# Fitting a nanobody to FlgA

This site on FlgA, a flagellar basal body P-ring formation protein from Ignavibacteriota, posed a problem of mixed chemistry. Nonpolar side chains lay among acidic and basic ones, so a binder had to cover greasy surface without burying charges that lacked partners.

Target sequence: MICLLSILIGFFTVQNNSLDLQLKKHLNAQFSDYAKYEYQIVQAPRSYSRIEINSEKKSRLSKNYLYVPVKIYDSKKILSLSLLTLRVKLYKKVMVATKDISRSEILNTAFFEEKLDDVSMYEGRTVSSENDLRNLRSRVLIKSGSILTVDAIEPVPVIFKGDKVTLHTGKTGVDVAVDVIARQDGCVGDVISVYSSGSKLFKGKIIDKTTIKLVE

Starting nanobody: EVQLVESGGGVVQPGGSLRLSCAASGFSIILYNMYWYRQAAGIERELIASITNDGRTKYVDSVKGRFTISRDNSENTMYLQMNSLRAEDTGLYYCTAGLWRPGRSEDDDDHDYWGQGTLVTVSS

The two are predicted to dock like this:
Amino acid sequence: MICLLSILIGFFTVQNNSLDLQLKKHLNAQFSDYAKYEYQIVQAPRSYSRIEINSEKKSRLSKNYLYVPVKIYDSKKILSLSLLTLRVKLYKKVMVATKDISRSEILNTAFFEEKLDDVSMYEGRTVSSENDLRNLRSRVLIKSGSILTVDAIEPVPVIFKGDKVTLHTGKTGVDVAVDVIARQDGCVGDVISVYSSGSKLFKGKIIDKTTIKLVE
Amino acid sequence: EVQLVESGGGVVQPGGSLRLSCAASGFSIILYNMYWYRQAAGIERELIASITNDGRTKYVDSVKGRFTISRDNSENTMYLQMNSLRAEDTGLYYCTAGLWRPGRSEDDDDHDYWGQGTLVTVSS
Repeated sequence: MICLLSILIGFFTVQNNSLDLQLKKHLNAQFSDYAKYEYQIVQAPRSYSRIEINSEKKSRLSKNYLYVPVKIYDSKKILSLSLLTLRVKLYKKVMVATKDISRSEILNTAFFEEKLDDVSMYEGRTVSSENDLRNLRSRVLIKSGSILTVDAIEPVPVIFKGDKVTLHTGKTGVDVAVDVIARQDGCVGDVISVYSSGSKLFKGKIIDKTTIKLVE
Repeated sequence: EVQLVESGGGVVQPGGSLRLSCAASGFSIILYNMYWYRQAAGIERELIASITNDGRTKYVDSVKGRFTISRDNSENTMYLQMNSLRAEDTGLYYCTAGLWRPGRSEDDDDHDYWGQGTLVTVSS
């Protein structure tokens, strides 16, 4: 059973201690921010007398595949550059929803359970239990059992629809300020529609909870 | 109150290294793209490195291979490791943050939050 898998997926039945030690050192350093990792060599150079990891080049991670630059030497000590391809699992603590969380619901850590899980397919988008969830709300329905990601959350708006705010031209030397009413919720940096007292519509970029900068 | 505070600047000889830090307070950086700008005397600020909320990095050619941007979301902090420093790297270094949203450009020069800057001087 194991030997058949090693033939099909490049798993070796006779361990190369030098390469295995180099890989463990390399992966321990590269994945030091993960709780643990697993790997399997899925593509390797076929023929060499000596192999070493090419520390001059960075390994490239693409989802659950790691491409490790290597130097290989033939029996005449002639150098060639090549790659190892590893399939990896990379484990981090993640936050898993214990209930459905409605769109725009303010996040509470009590809505989540910490779990150790493979995050290699999330491309750094998972949320750790160590991250500050204060002043965040859901952007979408978050289903019970799903892993919390940055895609699903947003800051609580600093301006809500109906708020009175001050619209500024943003020009130096002459600062025209007009009281306006926000037409939409928004966070700092968002461009929102606002109304003047004469019902004229403007667009403004949110600076803080009371201030927007006119966008022409 | 929202702040970005840079630290780690100083005087270093050519070929030396510095590590800059940018600590955010009043907001969580997990939703933000983060940027380093450099301003030499008499020159406009230039973007030199960026890191998206999901960890993708970009560099201008003049620093590529010498500088490394990174972020630690659990510490709410961004870093710039600067190696092989040159005299032309002298300047005021600013960190900035822009909220990541679908439809917002990550290349917009008018970011949401700006730090005050930390001075780096490369001289013999």

All structures and binding effects here were predicted rather than measured, and may be mistaken. Numbering is sequential along each chain and follows no antibody scheme. Each mutant was made from, and compared with, the template: the best design up to that point.

## 1. Position 30

With isoleucine 30 to valine, the predicted interface was about as good as the template's. Both side chains at this CDR1 position rested against target Val127 and Asn131, suggesting that the extra carbon added little. The mutation was not kept.

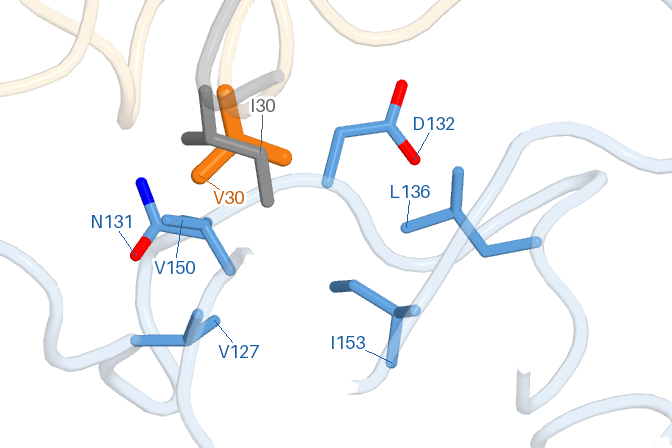
Isoleucine 30 (gray) to valine (orange), with target residues including Val127 and Asn131 in blue. In every panel, a dashed line is a polar contact in that particular model; the description keeps to bonds found in a majority of the models.

## 2. Positions 99 and 101

Predicted binding after leucine 99 to aspartate and arginine 101 to valine was sharply reduced. In the template's CDR3, Leu99 lay against target Pro155 and Cys187, while Arg101 formed salt bridges with target Glu154 and Asp190. The mutant could not be placed reliably and was dropped. Either the charge at a nonpolar contact or the lost salt bridges could have been responsible.

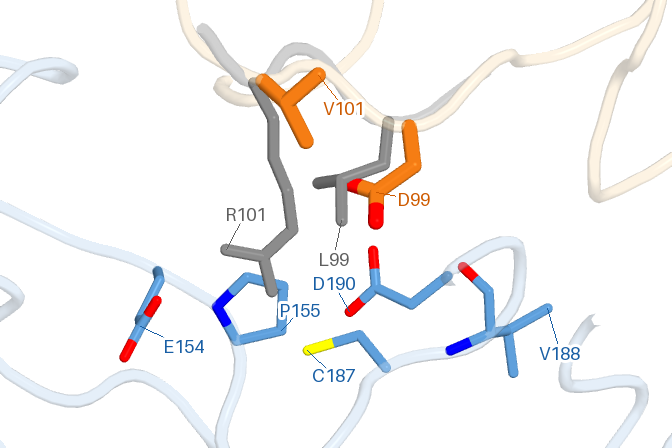
Leucine 99 to aspartate and arginine 101 to valine, overlaid on the template's pose near target Glu154, Pro155, Cys187 and Asp190.

## 3. Positions 32, 99 and 110

After tyrosine 32 to arginine, leucine 99 to asparagine and aspartate 110 to tyrosine, the nanobody was expected to bind far more loosely. Tyr32 had only grazed target Pro155, but Asp110 had held target Lys205 through a salt bridge and a backbone hydrogen bond. With Leu99 also replaced and no dependable model of the complex, no single mutation could be blamed. None was kept.

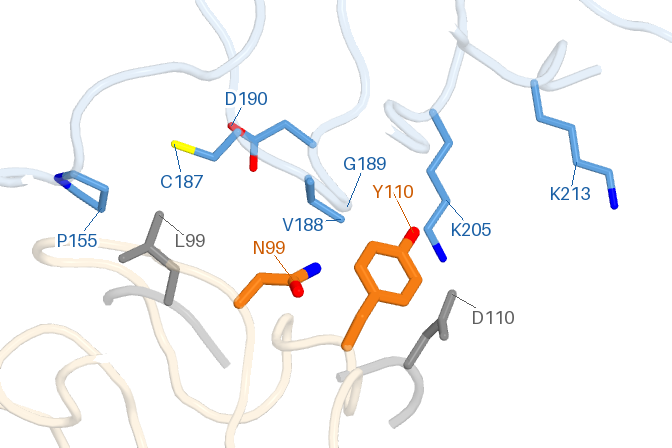
Leucine 99 to asparagine and aspartate 110 to tyrosine, with target Pro155, Cys187 and Lys205.

## 4. Positions 30, 54 and 99

Together, isoleucine 30 to tyrosine, aspartate 54 to glutamate and leucine 99 to proline greatly weakened modelled binding. The mutant's position on FlgA was uncertain, so its contacts could not be read. Proline may have cost leucine's packing and distorted CDR3, though its effect was not isolated. The template stood.

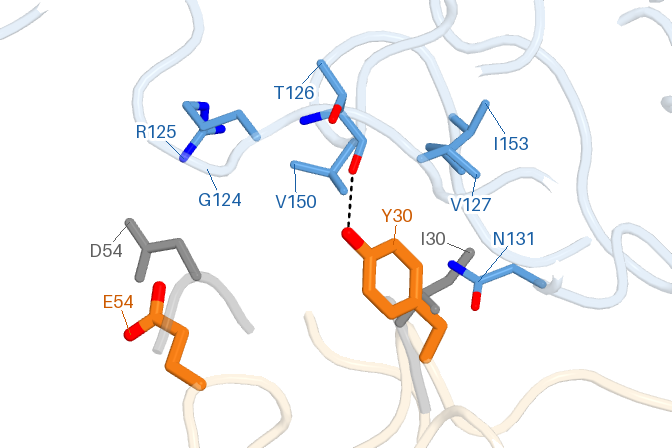
Isoleucine 30 to tyrosine and aspartate 54 to glutamate, with target Arg125, Val127 and Asn131.

## 5. Position 113

The predicted effect of tyrosine 113 to histidine was weaker binding. Tyr113, at the end of CDR3, leaned on target Val188, whereas histidine made no lasting contact. The smaller, more polar ring probably covered the valine less well, and tyrosine stayed.

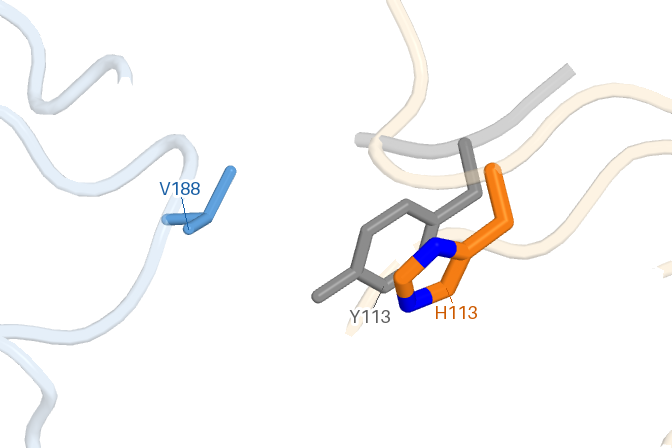
Tyrosine 113 to histidine, with target Val188.

## 6. Position 54

Aspartate 54 to glutamate alone gave a computed interface roughly equal to the template's. In CDR2, Asp54 brushed target Glu123, Gly124 and Arg125, and the longer glutamate formed a salt bridge with Arg125. Such a pairing may barely repay the cost of shedding water. The mutation was not kept.

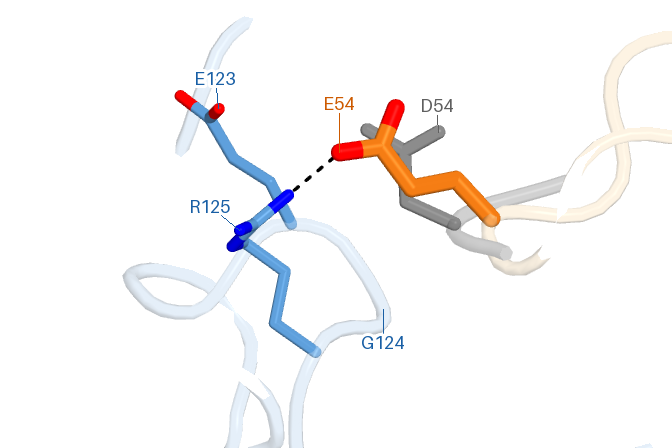
Aspartate 54 to glutamate, with target Glu123, Gly124 and Arg125.

## 7. Position 99

Predicted binding after leucine 99 to isoleucine was reduced. Isoleucine still met target Pro155 but lost Cys187, and a new salt bridge from binder Asp112 to target Lys205 did not compensate. Since these side chains are similarly nonpolar, shape appeared to matter. Leucine stayed.

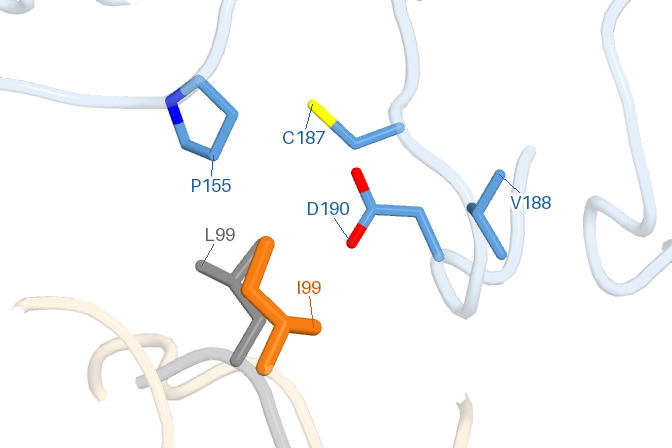
Leucine 99 to isoleucine, with target Pro155 and Cys187.

## 8. Positions 30 and 54

After isoleucine 30 to valine and aspartate 54 to asparagine, the nanobody was expected to bind more tightly. Val30 kept target Asn131 but lost Val127. Where aspartate had made only glancing contact, Asn54 hydrogen-bonded to the backbone of target Glu123 and settled against Gly124 and Arg125. An amide can donate a hydrogen bond that a carboxylate cannot, and valine alone had changed little, so asparagine was the likelier cause. This mutant became the template.

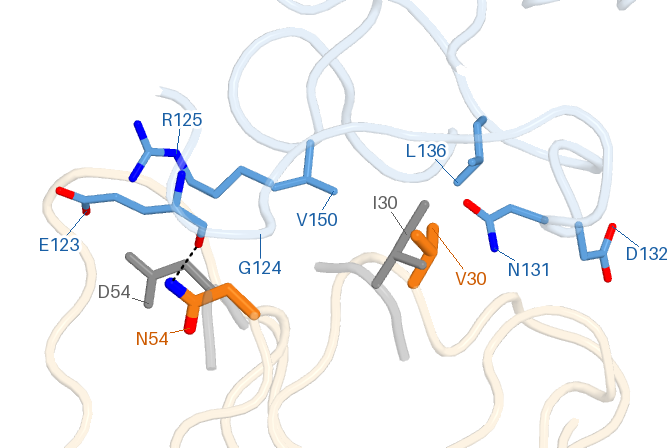
Isoleucine 30 to valine and aspartate 54 to asparagine, with target Glu123, Gly124, Arg125 and Asn131.

## 9. Position 28

Serine 28 to alanine left modelled binding essentially unchanged. Ser28 in CDR1 hydrogen-bonded to the backbone of target Asp132, which alanine hardly reached, so that bond was apparently worth little. The template kept serine.

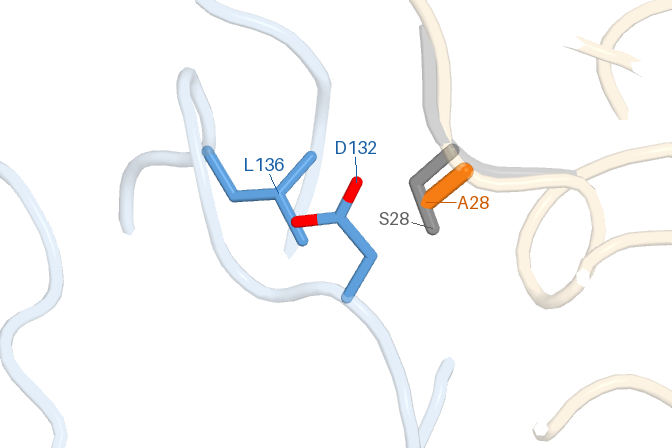
Serine 28 to alanine, with target Asp132 and Leu136.

## 10. Positions 28, 30 and 99

The predicted effect of serine 28 to threonine, valine 30 to arginine and leucine 99 to proline was weaker binding. The nanobody sat differently, with Thr28 against target Leu136 instead of Asp132. Arg30 exchanged target Asn131 for contacts including a salt bridge to Asp132 and hydrogen bonds to the backbones of Asp132 and Arg134. Pro99 met target Gly124 rather than Pro155. Losing leucine may have unseated CDR3, but the mutations' effects could not be separated. None was kept.

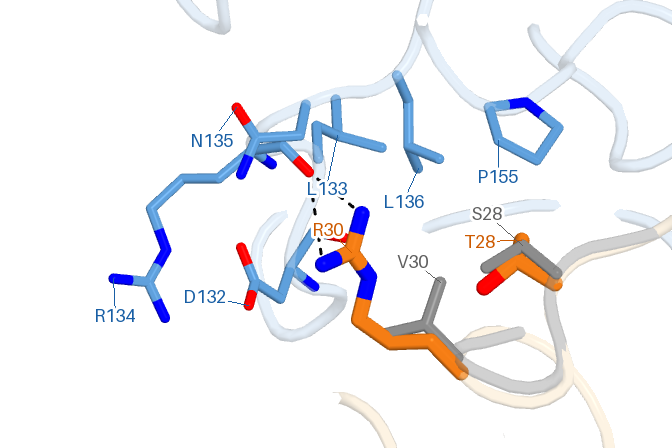
Serine 28 to threonine and valine 30 to arginine, with the template overlaid on the new pose near target Asp132, Arg134 and Leu136.

## 11. Positions 28, 29 and 30

With serine 28 to alanine, isoleucine 29 to phenylalanine and valine 30 to phenylalanine, the predicted interface was better than the template's. Val30 had met only target Asn131, whereas Phe30 also covered the nonpolar Val127, Leu136, Val150 and Ile153. Ala28 traded the bond to target Asp132 for contact with Leu136, and position 29 had no stable contact before or after.

The gain came although binder Arg101 lost its salt bridge to target Glu154 and binder Asp110 its backbone hydrogen bond to target Lys205. Binder Asn54 added a hydrogen bond to target Arg125. Burial by the Phe30 ring was the most plausible explanation, though it was not isolated. All three mutations entered the template.

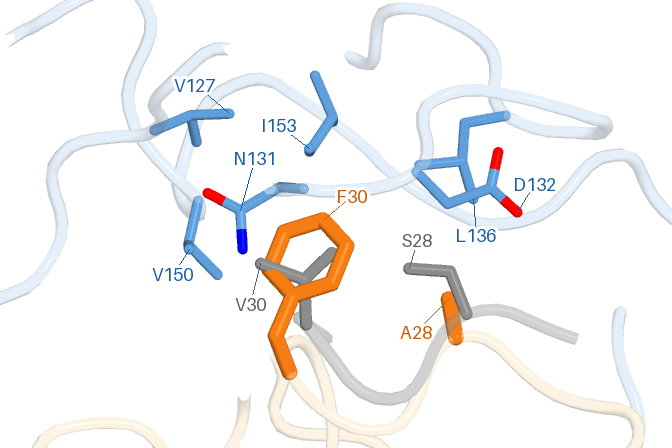
Serine 28 to alanine and valine 30 to phenylalanine, with target Val127, Leu136, Val150 and Ile153.

## 12. Position 100

Predicted binding after tryptophan 100 to glutamate was about the same. Trp100 in CDR3 lay across target Arg125, Val150 and Asp151. Glutamate instead made a salt bridge to Arg125 and a backbone hydrogen bond to target Arg139. Binder Asn54 lost its bond to Arg125, while binder Arg56 no longer sat close to that like charge. Gains and losses seemed to cancel, and tryptophan stayed.

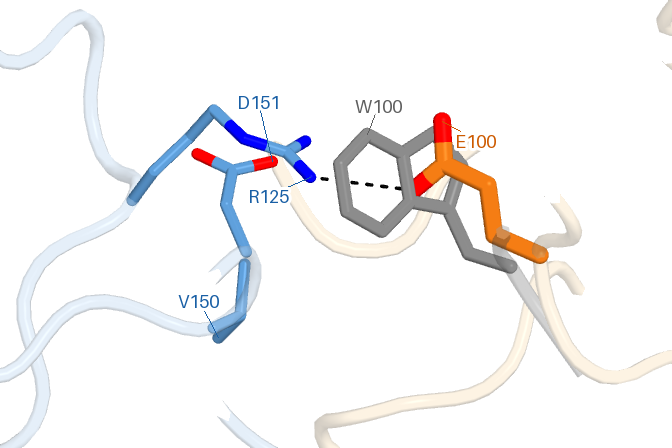
Tryptophan 100 to glutamate, with target Arg125, Val150 and Asp151.

## 13. Positions 28, 34 and 103

After alanine 28 to serine, methionine 34 to phenylalanine and glycine 103 to serine, the nanobody was expected to bind much as before. Either small residue at 28 touched target Leu136, and positions 34 (CDR1) and 103 (CDR3) had no persistent target contact in either form. The template was retained.

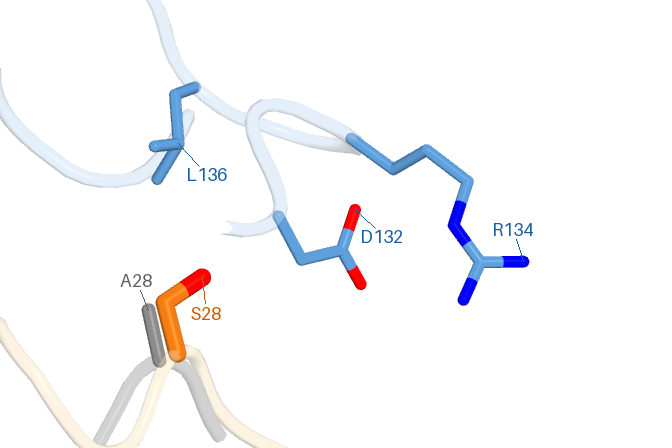
Alanine 28 to serine, with target Asp132, Arg134 and Leu136.

## 14. Positions 54, 100 and 113

Asparagine 54 to aspartate, tryptophan 100 to tyrosine and tyrosine 113 to phenylalanine together left modelled binding about level. Asp54 replaced asparagine's contacts with a salt bridge to target Arg125, to which binder Asn53 lost a hydrogen bond. Tyr100 preserved tryptophan's packing and added hydrogen bonds to target Arg125, Asp151 and Arg139, while binder Leu99 regained target Cys187. These shifts may have offset one another. Phe113 still covered target Val188, suggesting that this contact needed no hydroxyl. Nothing was carried forward.

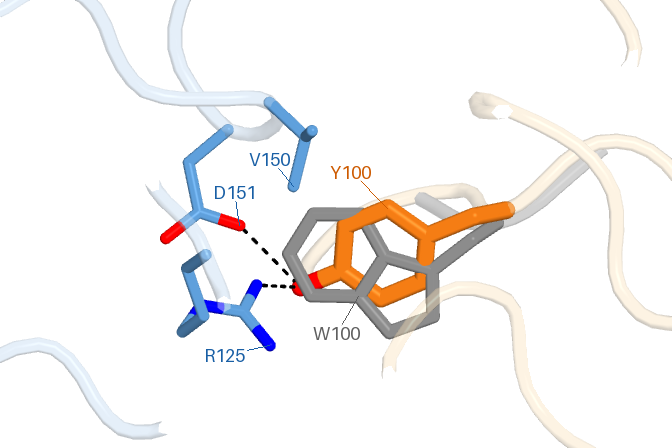
Tryptophan 100 to tyrosine, with target Arg125, Val150 and Asp151.

## 15. Position 98

The predicted effect of glycine 98 to serine was stronger binding. Neither residue made a stable target contact, so the effect seemed indirect. Nearby in CDR3, Leu99 regained target Cys187, and Arg101 recovered its salt bridge to target Glu154, although it also approached the positive Arg139 of FlgA. Serine is less flexible than glycine and may have steadied the loop. It joined the template.

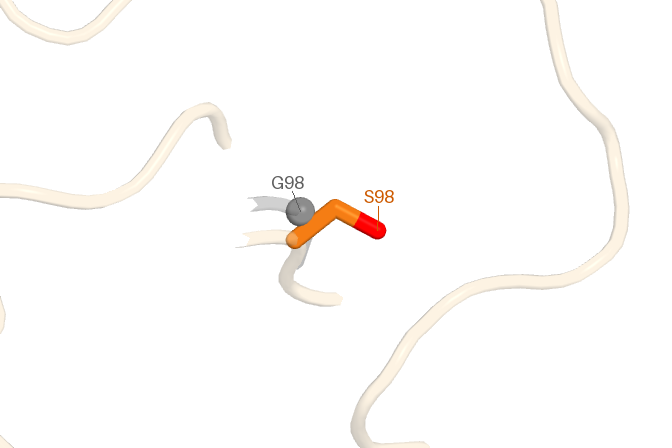
Glycine 98 to serine, with no target residue near enough to be drawn.

## 16. Position 30

With phenylalanine 30 to arginine, the computed interface was far worse than the template's, and no trustworthy placement emerged. The ring had covered target Val127, Leu136, Val150 and Ile153, a patch probably ill suited to burying a charge. Phenylalanine stayed.

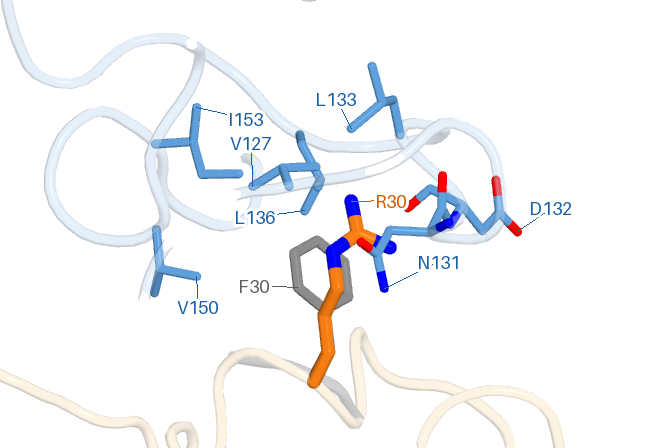
Phenylalanine 30 to arginine, overlaid on the template's pose near target Val127, Leu136, Val150 and Ile153.

## 17. Positions 53, 104 and 113

Predicted binding after asparagine 53 to histidine, arginine 104 to phenylalanine and tyrosine 113 to asparagine was greatly reduced. Arg104 in CDR3 had formed a salt bridge with target Asp190 and a hydrogen bond to the backbone of Val188. Phenylalanine's side chain could supply neither and found no stable contact. Asn113 only skimmed Val188, which binder Asp112 also left, while His53 in CDR2 settled on target Val150. The losses around Val188 and Asp190 probably dominated, in unknown shares. The mutant was dropped.

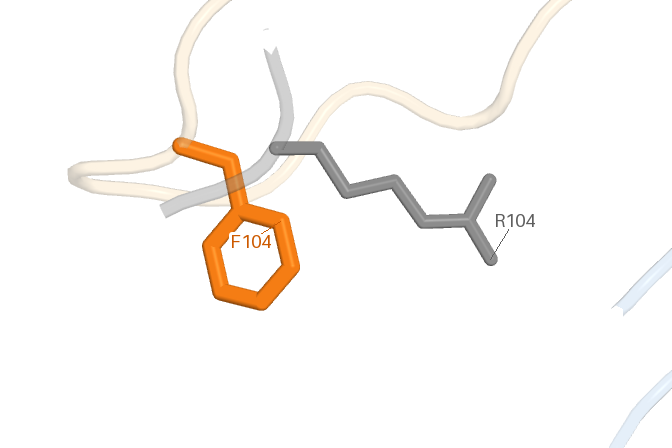
Arginine 104 to phenylalanine, with the template overlaid on the new pose and no target residue near enough to be drawn.

## 18. Position 53

Asparagine 53 to tyrosine left modelled binding nearly unchanged. Tyrosine pressed against target Arg125 and Val150, which asparagine had scarcely touched, but binder Asn54 and Trp100 lost their packing against Arg125. The ring seemed to redistribute contact without adding much, and it was not kept.

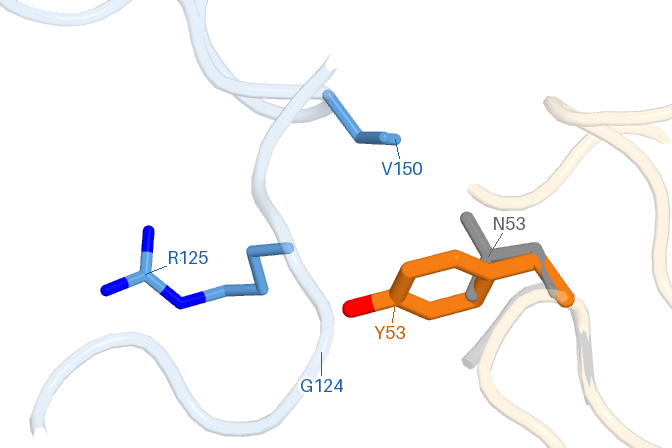
Asparagine 53 to tyrosine, with target Gly124, Arg125 and Val150.

## The resulting design

The best design was mutant 15, predicted to bind far better than the starting nanobody, with a confidently modelled interface. It carried serine 28 to alanine, isoleucine 29 to phenylalanine, isoleucine 30 to phenylalanine, aspartate 54 to asparagine and glycine 98 to serine.

Final sequence: EVQLVESGGGVVQPGGSLRLSCAASGFAFFLYNMYWYRQAAGIERELIASITNNGRTKYVDSVKGRFTISRDNSENTMYLQMNSLRAEDTGLYYCTASLWRPGRSEDDDDHDYWGQGTLVTVSS

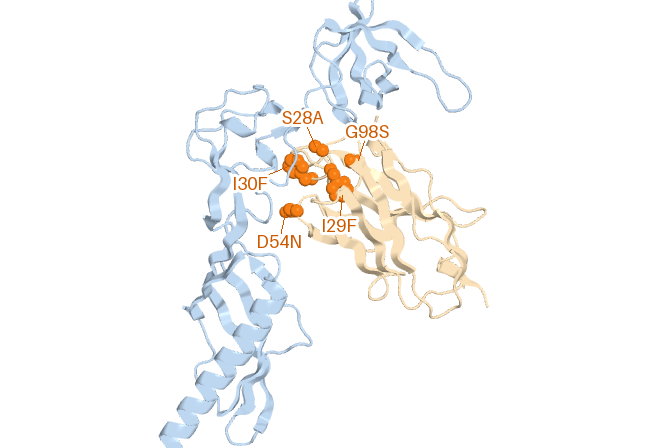
The final complex, with FlgA in pale blue, the nanobody in pale orange and side chains that differ from the start as orange spheres.

## What FlgA wants from a binder

The predictions favored well-fitted nonpolar side chains: phenylalanine at binder position 30 over target Val127, Leu136, Val150 and Ile153, leucine at 99 against target Pro155 and Cys187, and tyrosine or perhaps phenylalanine at 113 on target Val188.

Around these, the favored designs kept complementary charges, with binder Arg101 and Arg104 facing the acidic patch of target Glu154 and Asp190, and binder Asp110 facing target Lys205. These charged positions were only ever mutated in combination. The models also favored serine at 98 and, probably, asparagine at 54 beside the target backbone. Positions 28, 53 and 100 tolerated substitution.

The predictions argued against arginine at 30, histidine or asparagine at 113, removal of the CDR3 salt bridges, and every replacement tried for Leu99, even isoleucine. A new salt bridge to target Arg125 brought no net predicted gain in any mutant that formed one.